The target is the rubrerythrin diiron-binding domain-containing protein, from bacteria. Its binding site is a helical surface of mixed character. Acids (E73, D76, D116, E123, E137) lie among aromatic residues (Y70, Y77, Y81, H122, Y147), with a greasy patch at L115, V118 and L119 and a basic residue, R144, near one edge. A binder must cover the greasy patch while giving the charges suitable partners. The binder here is a 65-residue minibinder, with its interface on two helices.

Target: MQVFTANDIVEVAVRIEENGITFYNFAEKIAKTDDAKKLFVQLAEAEAAHKRIFEKLLSQIESYTPPESYAGEYTDYLRNYVDNNLIFTKEVMDKQLSKVTDTIGAFEFAMQRELDSVLYYHEIKNLVPAAQHETIEKIINEERKHYAMLVGMKKKYTC

Starting binder: SRDERIAEYQEIMRYAEARMKQEIEEVREEYGPNSPEARRKIRAIQARYSRLKRIIYRTYARDLR

Co-folded model of the target and the binder:
Amino acid sequence: MQVFTANDIVEVAVRIEENGITFYNFAEKIAKTDDAKKLFVQLAEAEAAHKRIFEKLLSQIESYTPPESYAGEYTDYLRNYVDNNLIFTKEVMDKQLSKVTDTIGAFEFAMQRELDSVLYYHEIKNLVPAAQHETIEKIINEERKHYAMLVGMKKKYTC
Amino acid sequence: SRDERIAEYQEIMRYAEARMKQEIEEVREEYGPNSPEARRKIRAIQARYSRLKRIIYRTYARDLR
């Protein structure tokens, strides 16, 4: 039986951040104003910083099996989460990106991405060693700030 | 402030509900709306979001009292 580990969870986090970099680079290219382009570049850089943090965690985590209430609880649970969530799968993300054609659409898709990341990182915080919890909480708070920045920028375009 | 944190909580919870409904609809499209496979997967999705909502609630519990 395959043992589910914290490495699997953190590998998903790395993929989320990789897809975020790809999205924000795309959003920068389609944005029509300098301030939107600058925000998307800033957010791509932030996602790259988060990716490096998760890659460091991945290199530090040896076999760690999170405690389960029953056997297989997290293996099937997170497999279904990853398989069914658009931010984790590049092919599904690319299909969704084909629908993003303008700056407002880019903000709306970005806002969804930031909140999806917040949900995932809340979900997994307790599935990694306690030593890593503060780092994940800091990333959660940063993703919420990214969401707020996107909301504010979108309001400038829709007023 | 407490009011700002309550608004954050409400927004995240609304978002979680919307995402759950979207995932359920995707299962229905892939496996058929009433297949035994769809029902099993939908129950798993509902259980996951119920747990996630409890985790988020605990994060904001002091603000919600």
């Amino acid at each position: 039986m395959q043992v589910f580990t914290a490495n699997d969870i953190v590998e998903v986090a790395v993929r989320i951040e990789e897809n975020g970099i790809t999205f924000y680079n795309f959003a920068e290219k389609i944005a029509k104003t300098d301030d939107a382009k600058k925000l998307f570049v800033q957010l791509a850089e932030a996602e790259a910083a988060h990716k490096r943090i998760f890659e460091k965690l991945l290199s530090q985590i040896e076999s760690y099996t999170p405690p389960e209430s029953y056997a297989g609880e997290y293996t099937d649970y997170l497999r279904n989460y990853v398989d069914n969530n658009l931010i984790f799968t590049k092919e599904v993300m690319d299909k969704q990106l084909s629908k993003v054609t303008d700056t407002i659409g880019a903000f709306e898709f970005a806002m969804q991405r930031e909140l999806d990341s917040v949900l995932y990182y809340h979900e997994i915080k307790n599935l990694v060693p306690a030593a890593q919890h503060e780092t994940i909480e800091k990333i959660i708070n940063e993703e919420r700030k990214h969401y707020a920045m996107l909301v504010g920028m979108k309001k400038k375009y829709t007023c | 402030s407490r009011d700002e944190r309550i608004a954050e909580y409400q927004e995240i919870m609304r978002y979680a509900e919307a995402r759950m409904k979207q995932e359920i609809e995707e299962v229905r499209e892939e496996y058929g709306p009433n297949s035994p496979e769809a029902r099993r997967k939908i129950r798993a999705i509902q259980a996951r979001y119920s747990r996630l909502k409890r985790i988020i609630y605990r994060t904001y519990a002091r603000d919600l009292r």

All structures and outcomes below are computed by a structure prediction model; no experiment has tested them. Each trial is compared with the working design, the best binder so far, which at first is the starting binder.

### Trial 1: E11N + Y15F + E26L + R48Y

The first three sites are on helix 1, the fourth on helix 2. E11 hydrogen-bonds to the target's Y147 and lies against it. Y15 bonds to D116 and to the backbone of Q112, and covers Q112, L115, D116 and L119. E26 grazes N84, and R48 rests on Y77 and Y81.

The mutant is classified, by prediction, as affinity-reducing; the working design stays. N11 keeps only a light touch on L115 and Y147, F15 covers the same four residues without hydrogen bonds, and L26 has no lasting contact. Y48 lies against Y74, Y77 and E123, and the binder shifts. Lost polar contacts may be the cost, though four changes share it.

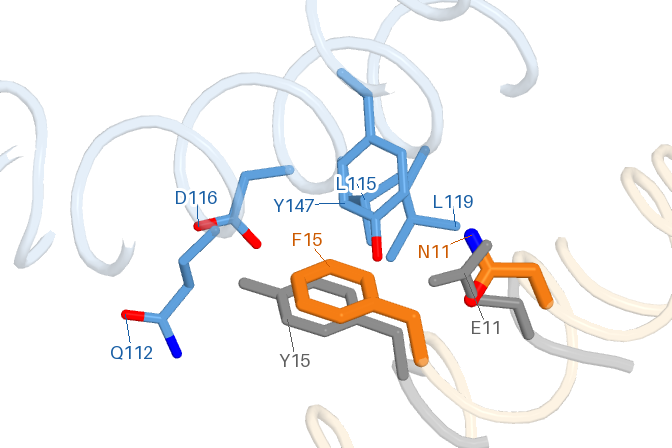
Close-up of Y15F and E11N, with the old side chains gray, the new ones orange and target residues Q112, L115, D116, L119 and Y147 blue. Throughout, dashed lines are the polar contacts of just the one model drawn; the discussion ignores those that don't recur across predictions.

### Trial 2: E11W + E26Q + A47H + R51T

E11 again starts from its bond to Y147, and E26 from its light touch on N84. On helix 2, A47 has no steady partner and R51 rests on Y77.

Assuming the binder acquires these four substitutions, the complex is predicted to be far less stable, and the working design is kept. The model settles on no reliable placement, so no new contacts can be read. Tryptophan is much bulkier than glutamate and may not fit beside Y147, but the trial does not isolate it.

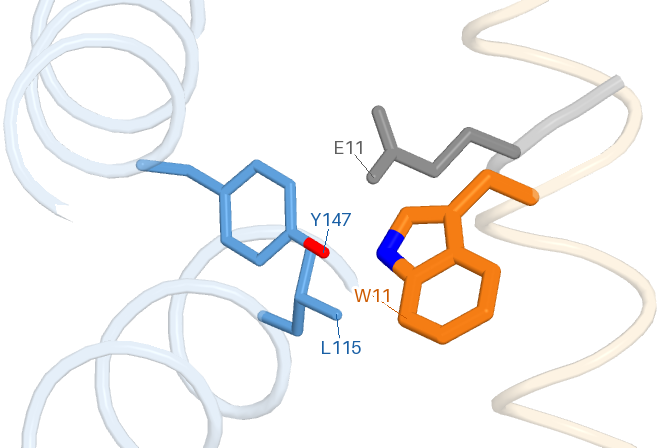
Close-up of E11W near target residues L115 and Y147.

### Trial 3: Y15R + R19K + T59K + D63E

Y15 holds Q112 and D116 as before, and R19, one helical turn on, forms a salt bridge with D116. On helix 2, T59 rests on H122, while D63 touches nothing steadily.

Predicted annotation for the set: affinity-enhancing. It becomes the working design. R15 now pairs with D116, hydrogen-bonds to Q112 and lies against Q112 and L115, while K19 only grazes Y81, D116 and L119. K59 forms a salt bridge with E137, bonds to N141 and lies along R144 despite the like charge. E63 pairs with R144. Elsewhere, E26 bonds to N84 and R48 reaches E123. The new pairs of opposite charge plausibly help, with credit shared among the four.

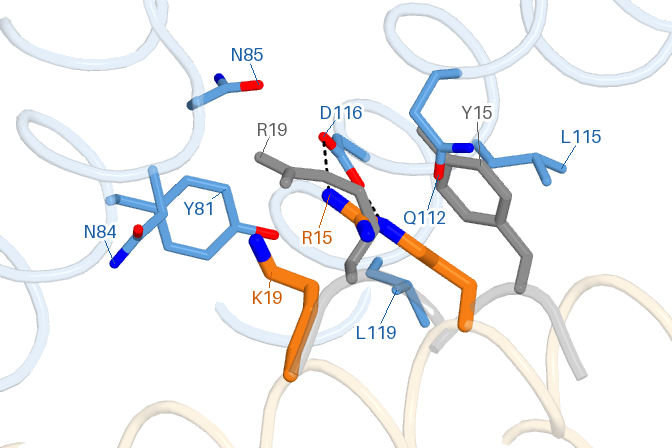
Close-up of Y15R and R19K, with target residues Y81, N84, N85, Q112, L115, D116 and L119.

### Trial 4: E8P + R48Q

E8, on helix 1, forms a salt bridge with the target's R144 and rests on it. R48, on helix 2, lies against Y77 and E123.

The double mutant is classified, by prediction, as strongly affinity-reducing, and is not carried forward. The modelled complex has no dependable arrangement. Proline tends to break a helix, which may matter here alongside the two lost charges.

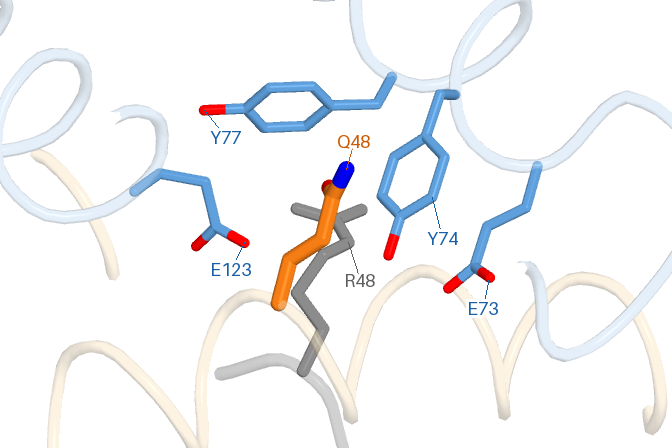
Close-up of R48Q, the variant laid onto the earlier design's pose, with target residues E73, Y74, Y77 and E123.

### Trial 5: I56F + K59R

Both sites are on helix 2. I56 rests on H122; K59 holds E137 and N141 and lies along R144.

Assuming the binder acquires I56F + K59R, the complex is expected to be far less stable; the working design stands. F56 spreads over V118, L119 and H122. R59 keeps its links to E137 and N141 and leans on H122, with K125 and R144 as like-charged neighbors. The contacts look no poorer than before and do not explain so large a drop.

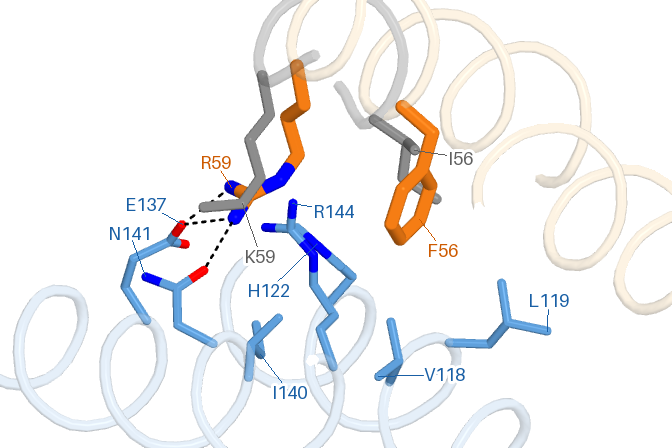
Close-up of K59R and I56F, with target residues V118, L119, H122, E137, I140, N141 and R144.

### Trial 6: R15Q + E26L

Both sites are on helix 1. R15 pairs with D116, bonds to Q112 and covers Q112 and L115; E26 hydrogen-bonds to N84.

Predicted annotation for R15Q + E26L: strongly affinity-reducing. The working design is unchanged. The model finds no placement it can trust. Glutamine is polar but uncharged, so the salt bridge to D116 is no longer available, which may contribute; E26L could also matter.

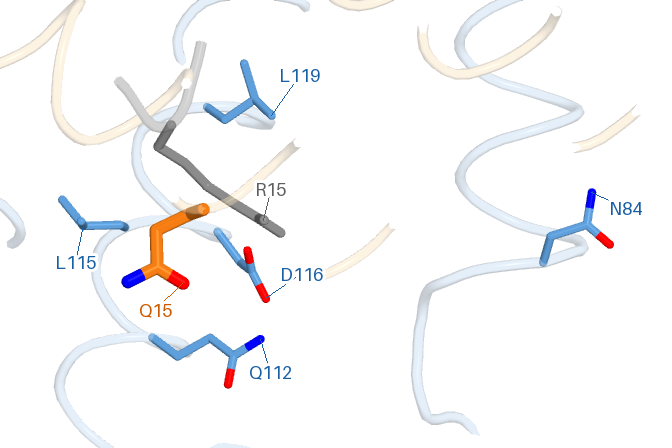
Close-up of R15Q, with target residues N84, Q112, L115, D116 and L119.

### Trial 7: L52A + E63K

On helix 2, L52 rests on the target's L119, and E63 forms a salt bridge with R144.

The double mutant is classified, by prediction, as strongly affinity-reducing, so it is dropped. A52 reaches nothing steadily, and K63 sits near R144 with the same charge. K59 and Y60 also lose their packing against R144. Like charges repel, which probably adds to the loss of greasy cover; the two effects cannot be separated.

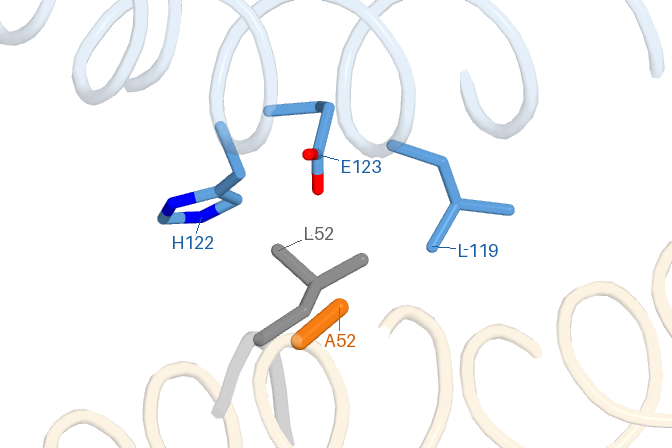
Close-up of L52A, with target residues L119, H122 and E123.

### Trial 8: A16V + L52F

A16 on helix 1 and L52 on helix 2 both lie against the target's L119.

Assuming the binder acquires A16V + L52F, the complex is predicted to be much less stable, and the working design remains. No clear binding arrangement emerges. Both new side chains are larger than the old, so crowding around L119 is a possible reason.

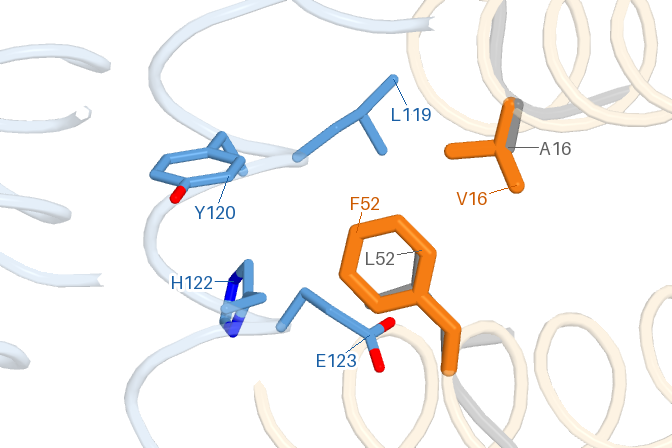
Close-up of L52F and A16V, the variant laid onto the earlier design's pose, with target residues L119, Y120, H122 and E123.

### Trial 9: K59L + Y60F

These neighbors are on helix 2. K59 pairs with E137, bonds to N141 and lies along R144; Y60 hydrogen-bonds to R144 and rests on it.

Predicted annotation for K59L + Y60F: strongly affinity-reducing. The working design is retained. The model gives no firm position for the binder. Leucine cannot pair with E137 and phenylalanine lacks tyrosine's hydroxyl, so lost polar contacts are a likely factor.

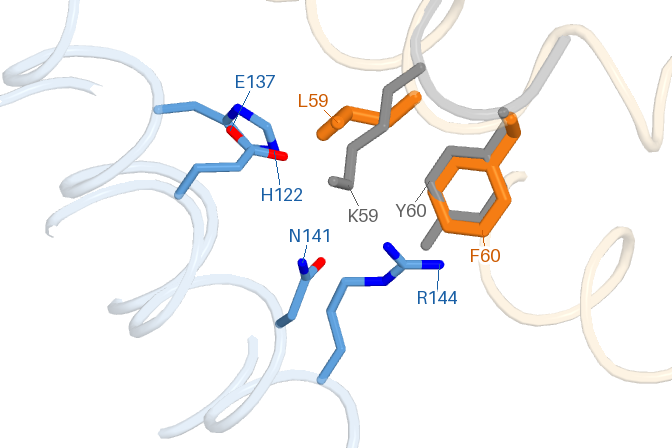
Close-up of K59L and Y60F, the variant laid onto the earlier design's pose, with target residues H122, E137, N141 and R144.

### Trial 10: R15I + R40Y

R15, on helix 1, holds D116 and Q112 and covers L115. R40, on helix 2, brushes Y70.

The double mutant is classified, by prediction, as strongly affinity-reducing; the working design stays in place. Again the predicted placement is unreliable. Isoleucine is greasy enough for L115 but offers no charge to D116, a plausible weakness, though R40Y may contribute.

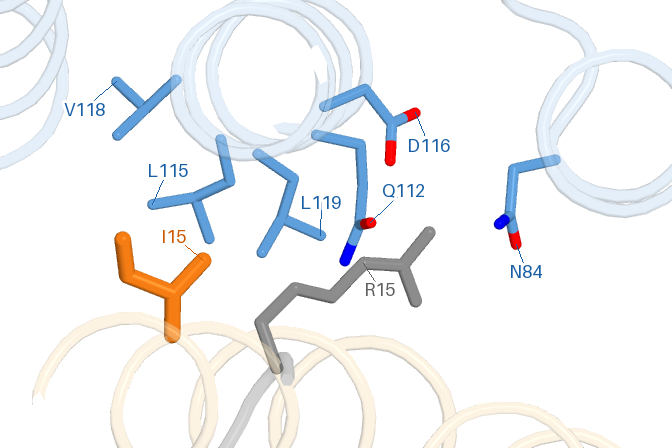
Close-up of R15I, with target residues N84, Q112, L115, D116, V118 and L119.

### Trial 11: K41M + L52D + K59A + Y60R

All four sites are on helix 2. K41 forms a salt bridge with D76, L52 rests on L119, K59 holds E137 and N141, and Y60 bonds to R144.

Assuming the binder acquires all four, the complex is expected to be far less stable, and the working design is kept. The binder takes a different pose. D52 hydrogen-bonds to N84, A59 grazes L119, H122 and E123, and M41 and R60 find no steady partner. The loss of positive charge opposite D76 and E137 may weigh heavily, but the individual shares are unknown.

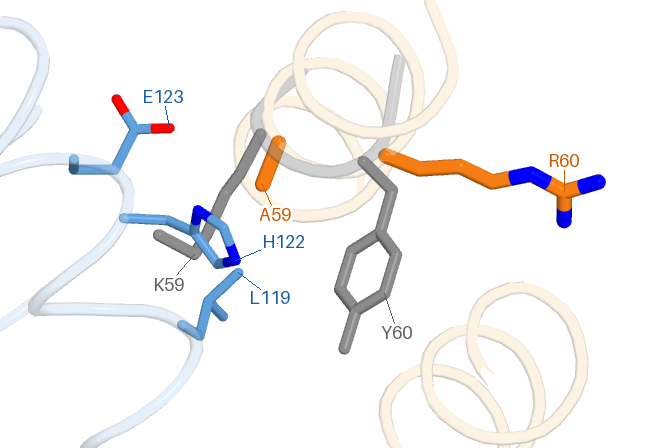
Close-up of K59A and Y60R, the old binder laid onto the new pose, with target residues L119, H122 and E123.

### Trial 12: K19A + E23A

Both sites are on helix 1. K19 lightly touches Y81, D116 and L119, and E23 lightly touches N80.

Predicted annotation for K19A + E23A: strongly affinity-reducing. The working design does not change. A19 rests on Y81; A23 rests on N80 and bonds to it through its own backbone. Elsewhere, E4 pairs with K155, R40 pairs with E73 and A44 rests on E73, but R48 loses Y77 and E123. With gains and losses mixed, the contacts do not account for the size of the fall.

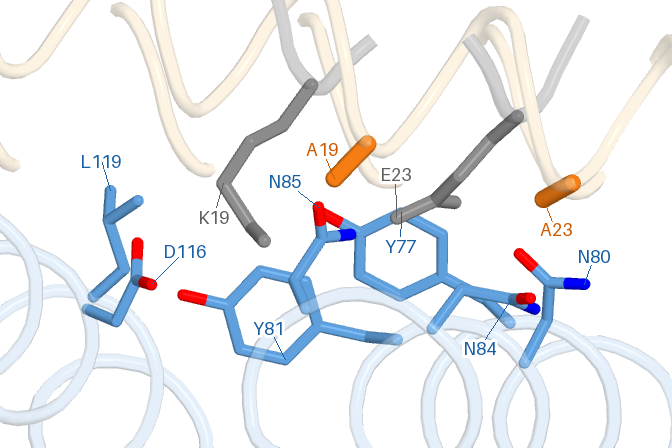
Close-up of K19A and E23A, with target residues Y77, N80, Y81, N84, N85, D116 and L119.

### Trial 13: I56T + K59H

On helix 2, I56 rests on H122, and K59 holds E137 and N141 beside R144.

The double mutant is classified, by prediction, as strongly affinity-reducing, and the working design stands. T56 only grazes H122. H59 lies against H122 and E137 and hydrogen-bonds to E137, N141 and R144. Threonine is smaller and more polar than isoleucine, so thinner cover over H122 may be part of the cost.

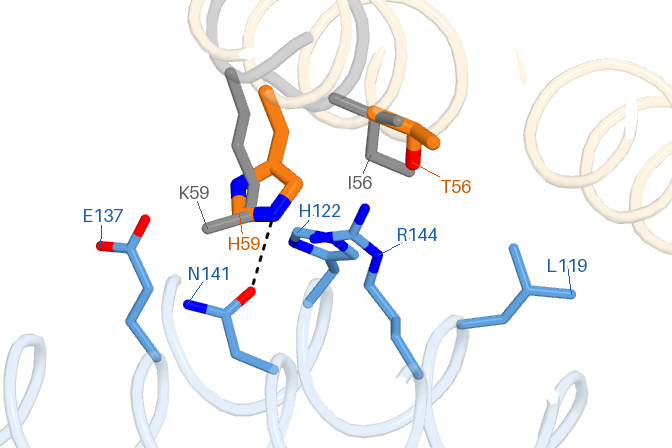
Close-up of K59H and I56T, with target residues L119, H122, E137, N141 and R144.

### Trial 14: R15A + Q22L + K41R + R51L

On helix 1, R15 holds D116 and Q112, while Q22 has no steady contact. On helix 2, K41 pairs with D76 and R51 brushes N126.

Assuming the binder acquires these four, the complex is predicted to be much less stable; the working design is unchanged. The pose differs. A15 rests on L119, L22 on M111 and Q112, and L51 on E73, while R41 has no lasting partner. Alanine is too short and uncharged to replace R15 at D116, a likely part of the loss.

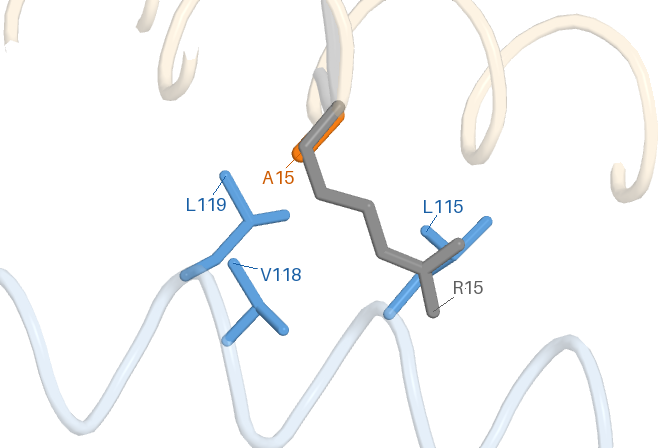
Close-up of R15A, the old binder laid onto the new pose, with target residues L115, V118 and L119.

### Trial 15: A44N + R65Q

A44, on helix 2, rests on the target's Y70. R65, in the terminal loop, touches nothing steadily.

Predicted annotation for A44N + R65Q: affinity-enhancing. This becomes the working design. N44 still rests on Y70, Q65 still has no partner, and R15 loses its hydrogen bond to Q112. Nothing in these contacts explains the gain.

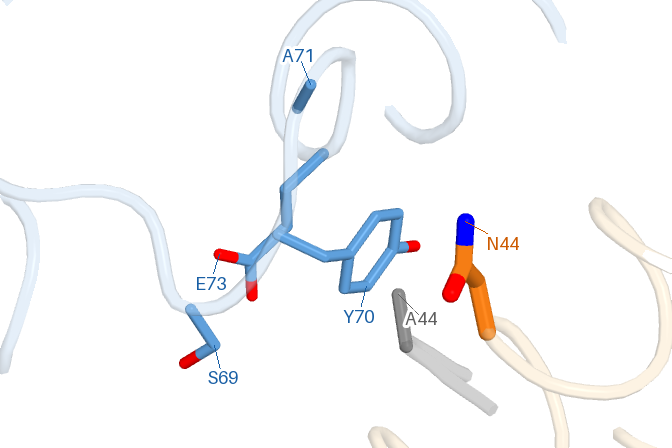
Close-up of A44N, with target residues S69, Y70, A71 and E73.

### Trial 16: R15N + K19P + K59L + Y60F

On helix 1, R15 pairs with D116 and covers Q112, L115 and L119, and K19 rests on D116 and L119. On helix 2, K59 holds E137 and N141 and lies against H122 and R144, and Y60 bonds to R144.

The mutant is classified, by prediction, as strongly affinity-reducing, so the working design remains. The model cannot place it with confidence. Two positive charges facing acids are gone, a plausible cause, and a proline within helix 1 may add to it.

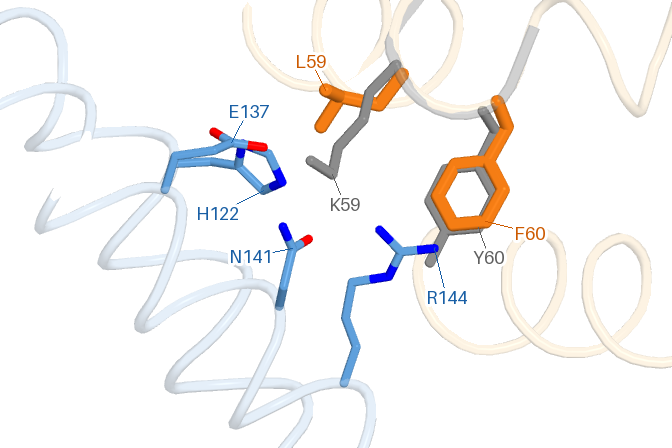
Close-up of K59L and Y60F, the variant laid onto the earlier design's pose, with target residues H122, E137, N141 and R144.

### Trial 17: E11A + N34D

In the working design, E11 on helix 1 only grazes L115 and Y147. N34, in the loop between the helices, touches nothing steadily.

Assuming the binder acquires E11A + N34D, the complex is predicted to be more stable, and this becomes the working design. A11 keeps the same light touch and D34 remains without a partner. I12 now rests on L115 instead of V118, and E8 no longer lies against R144. The contacts leave the improvement unexplained.

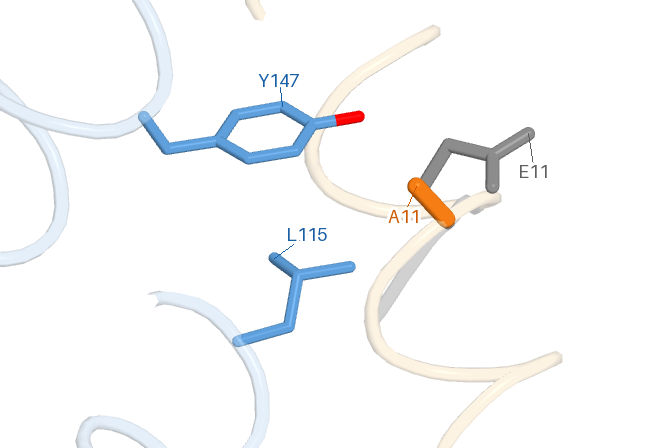
Close-up of E11A, with target residues L115 and Y147.

### Trial 18: K59E + E63D

On helix 2, K59 pairs with E137, bonds to N141 and rests on H122 and R144; E63 pairs with R144.

Predicted annotation for K59E + E63D: affinity-reducing. The working design is kept. E59 hydrogen-bonds to H122 and takes over the salt bridge to R144, D63 has no steady contact, and I55 now rests on H122. A negative side chain cannot pair with E137, which may outweigh the new link to R144.

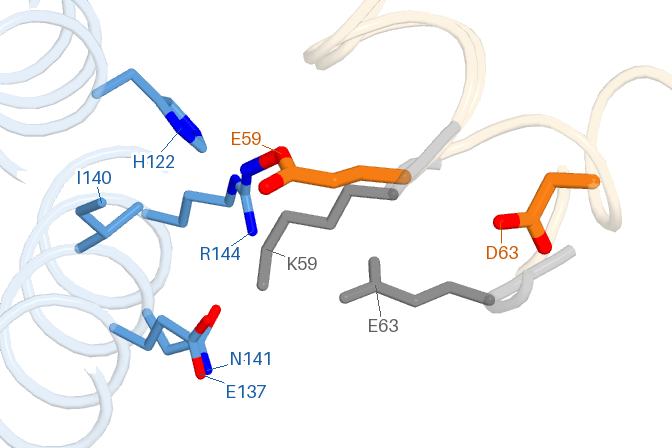
Close-up of K59E and E63D, with target residues H122, E137, I140, N141 and R144.

### Trial 19: R15M + E23L

Both sites are on helix 1. R15 pairs with D116, bonds to Q112 and covers Q112, L115 and L119; E23 hydrogen-bonds to N80.

The double mutant is classified, by prediction, as strongly affinity-reducing, and the working design stays. The binder shifts. M15 rests on L115 and Y147, and L23 has no steady contact. K19 takes up a salt bridge with D116, E8 trades Y147 for packing on R144, and I12 moves from L115 to R144. Methionine offers grease but no charge, so R15's polar links are a probable loss.

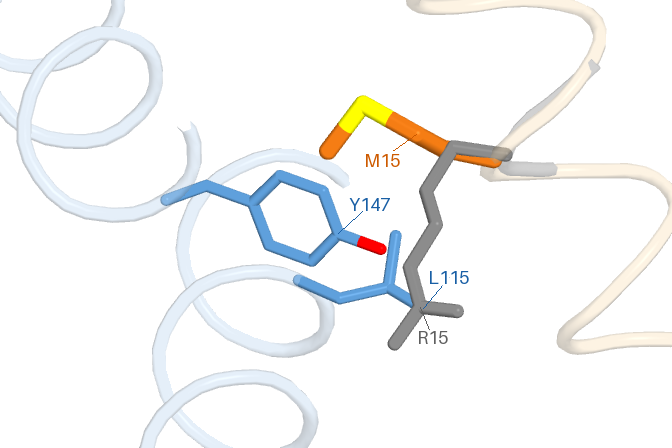
Close-up of R15M, the old binder laid onto the new pose, with target residues L115 and Y147.

### The best design and what the target wants

The best design overall is the one from trial 17, predicted to bind far more strongly than the starting binder.

Final binder: SRDERIAEYQAIMRRAEAKMKQEIEEVREEYGPDSPEARRKIRNIQARYSRLKRIIYRKYARELQ

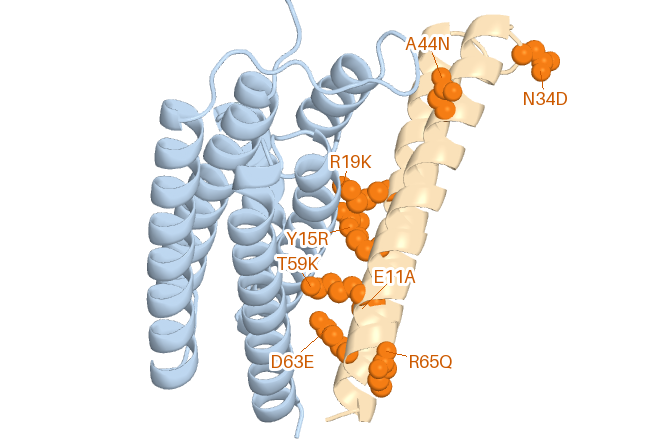
The whole final complex, target pale blue and binder pale orange, with the side chains that differ from the starting binder as orange spheres.

The predictions favor a binder that matches charge around a greasy center. At position 15, a long, positive side chain suits D116 and Q112: arginine is kept, while glutamine, asparagine, alanine, isoleucine and methionine all fare much worse, always alongside other changes. At position 59, lysine facing E137 and N141 is favored over arginine, histidine, leucine, alanine and glutamate, again never tested alone.

R144 favors acids at 8 and 63 and tyrosine at 60. L119 and H122 favor leucine at 52 and isoleucine at 56; smaller, larger or more polar replacements come out worse in combination. Position 16 is best left small, and K41, facing D76, is best left as lysine, both with the same doubt. Positions 11 and 44 accept alanine and asparagine, for reasons the contacts do not show.

What to avoid, on these predictions, is proline within helix 1, positive charge at 63 beside R144, and trading the charged contacts at 15 or 59 for grease.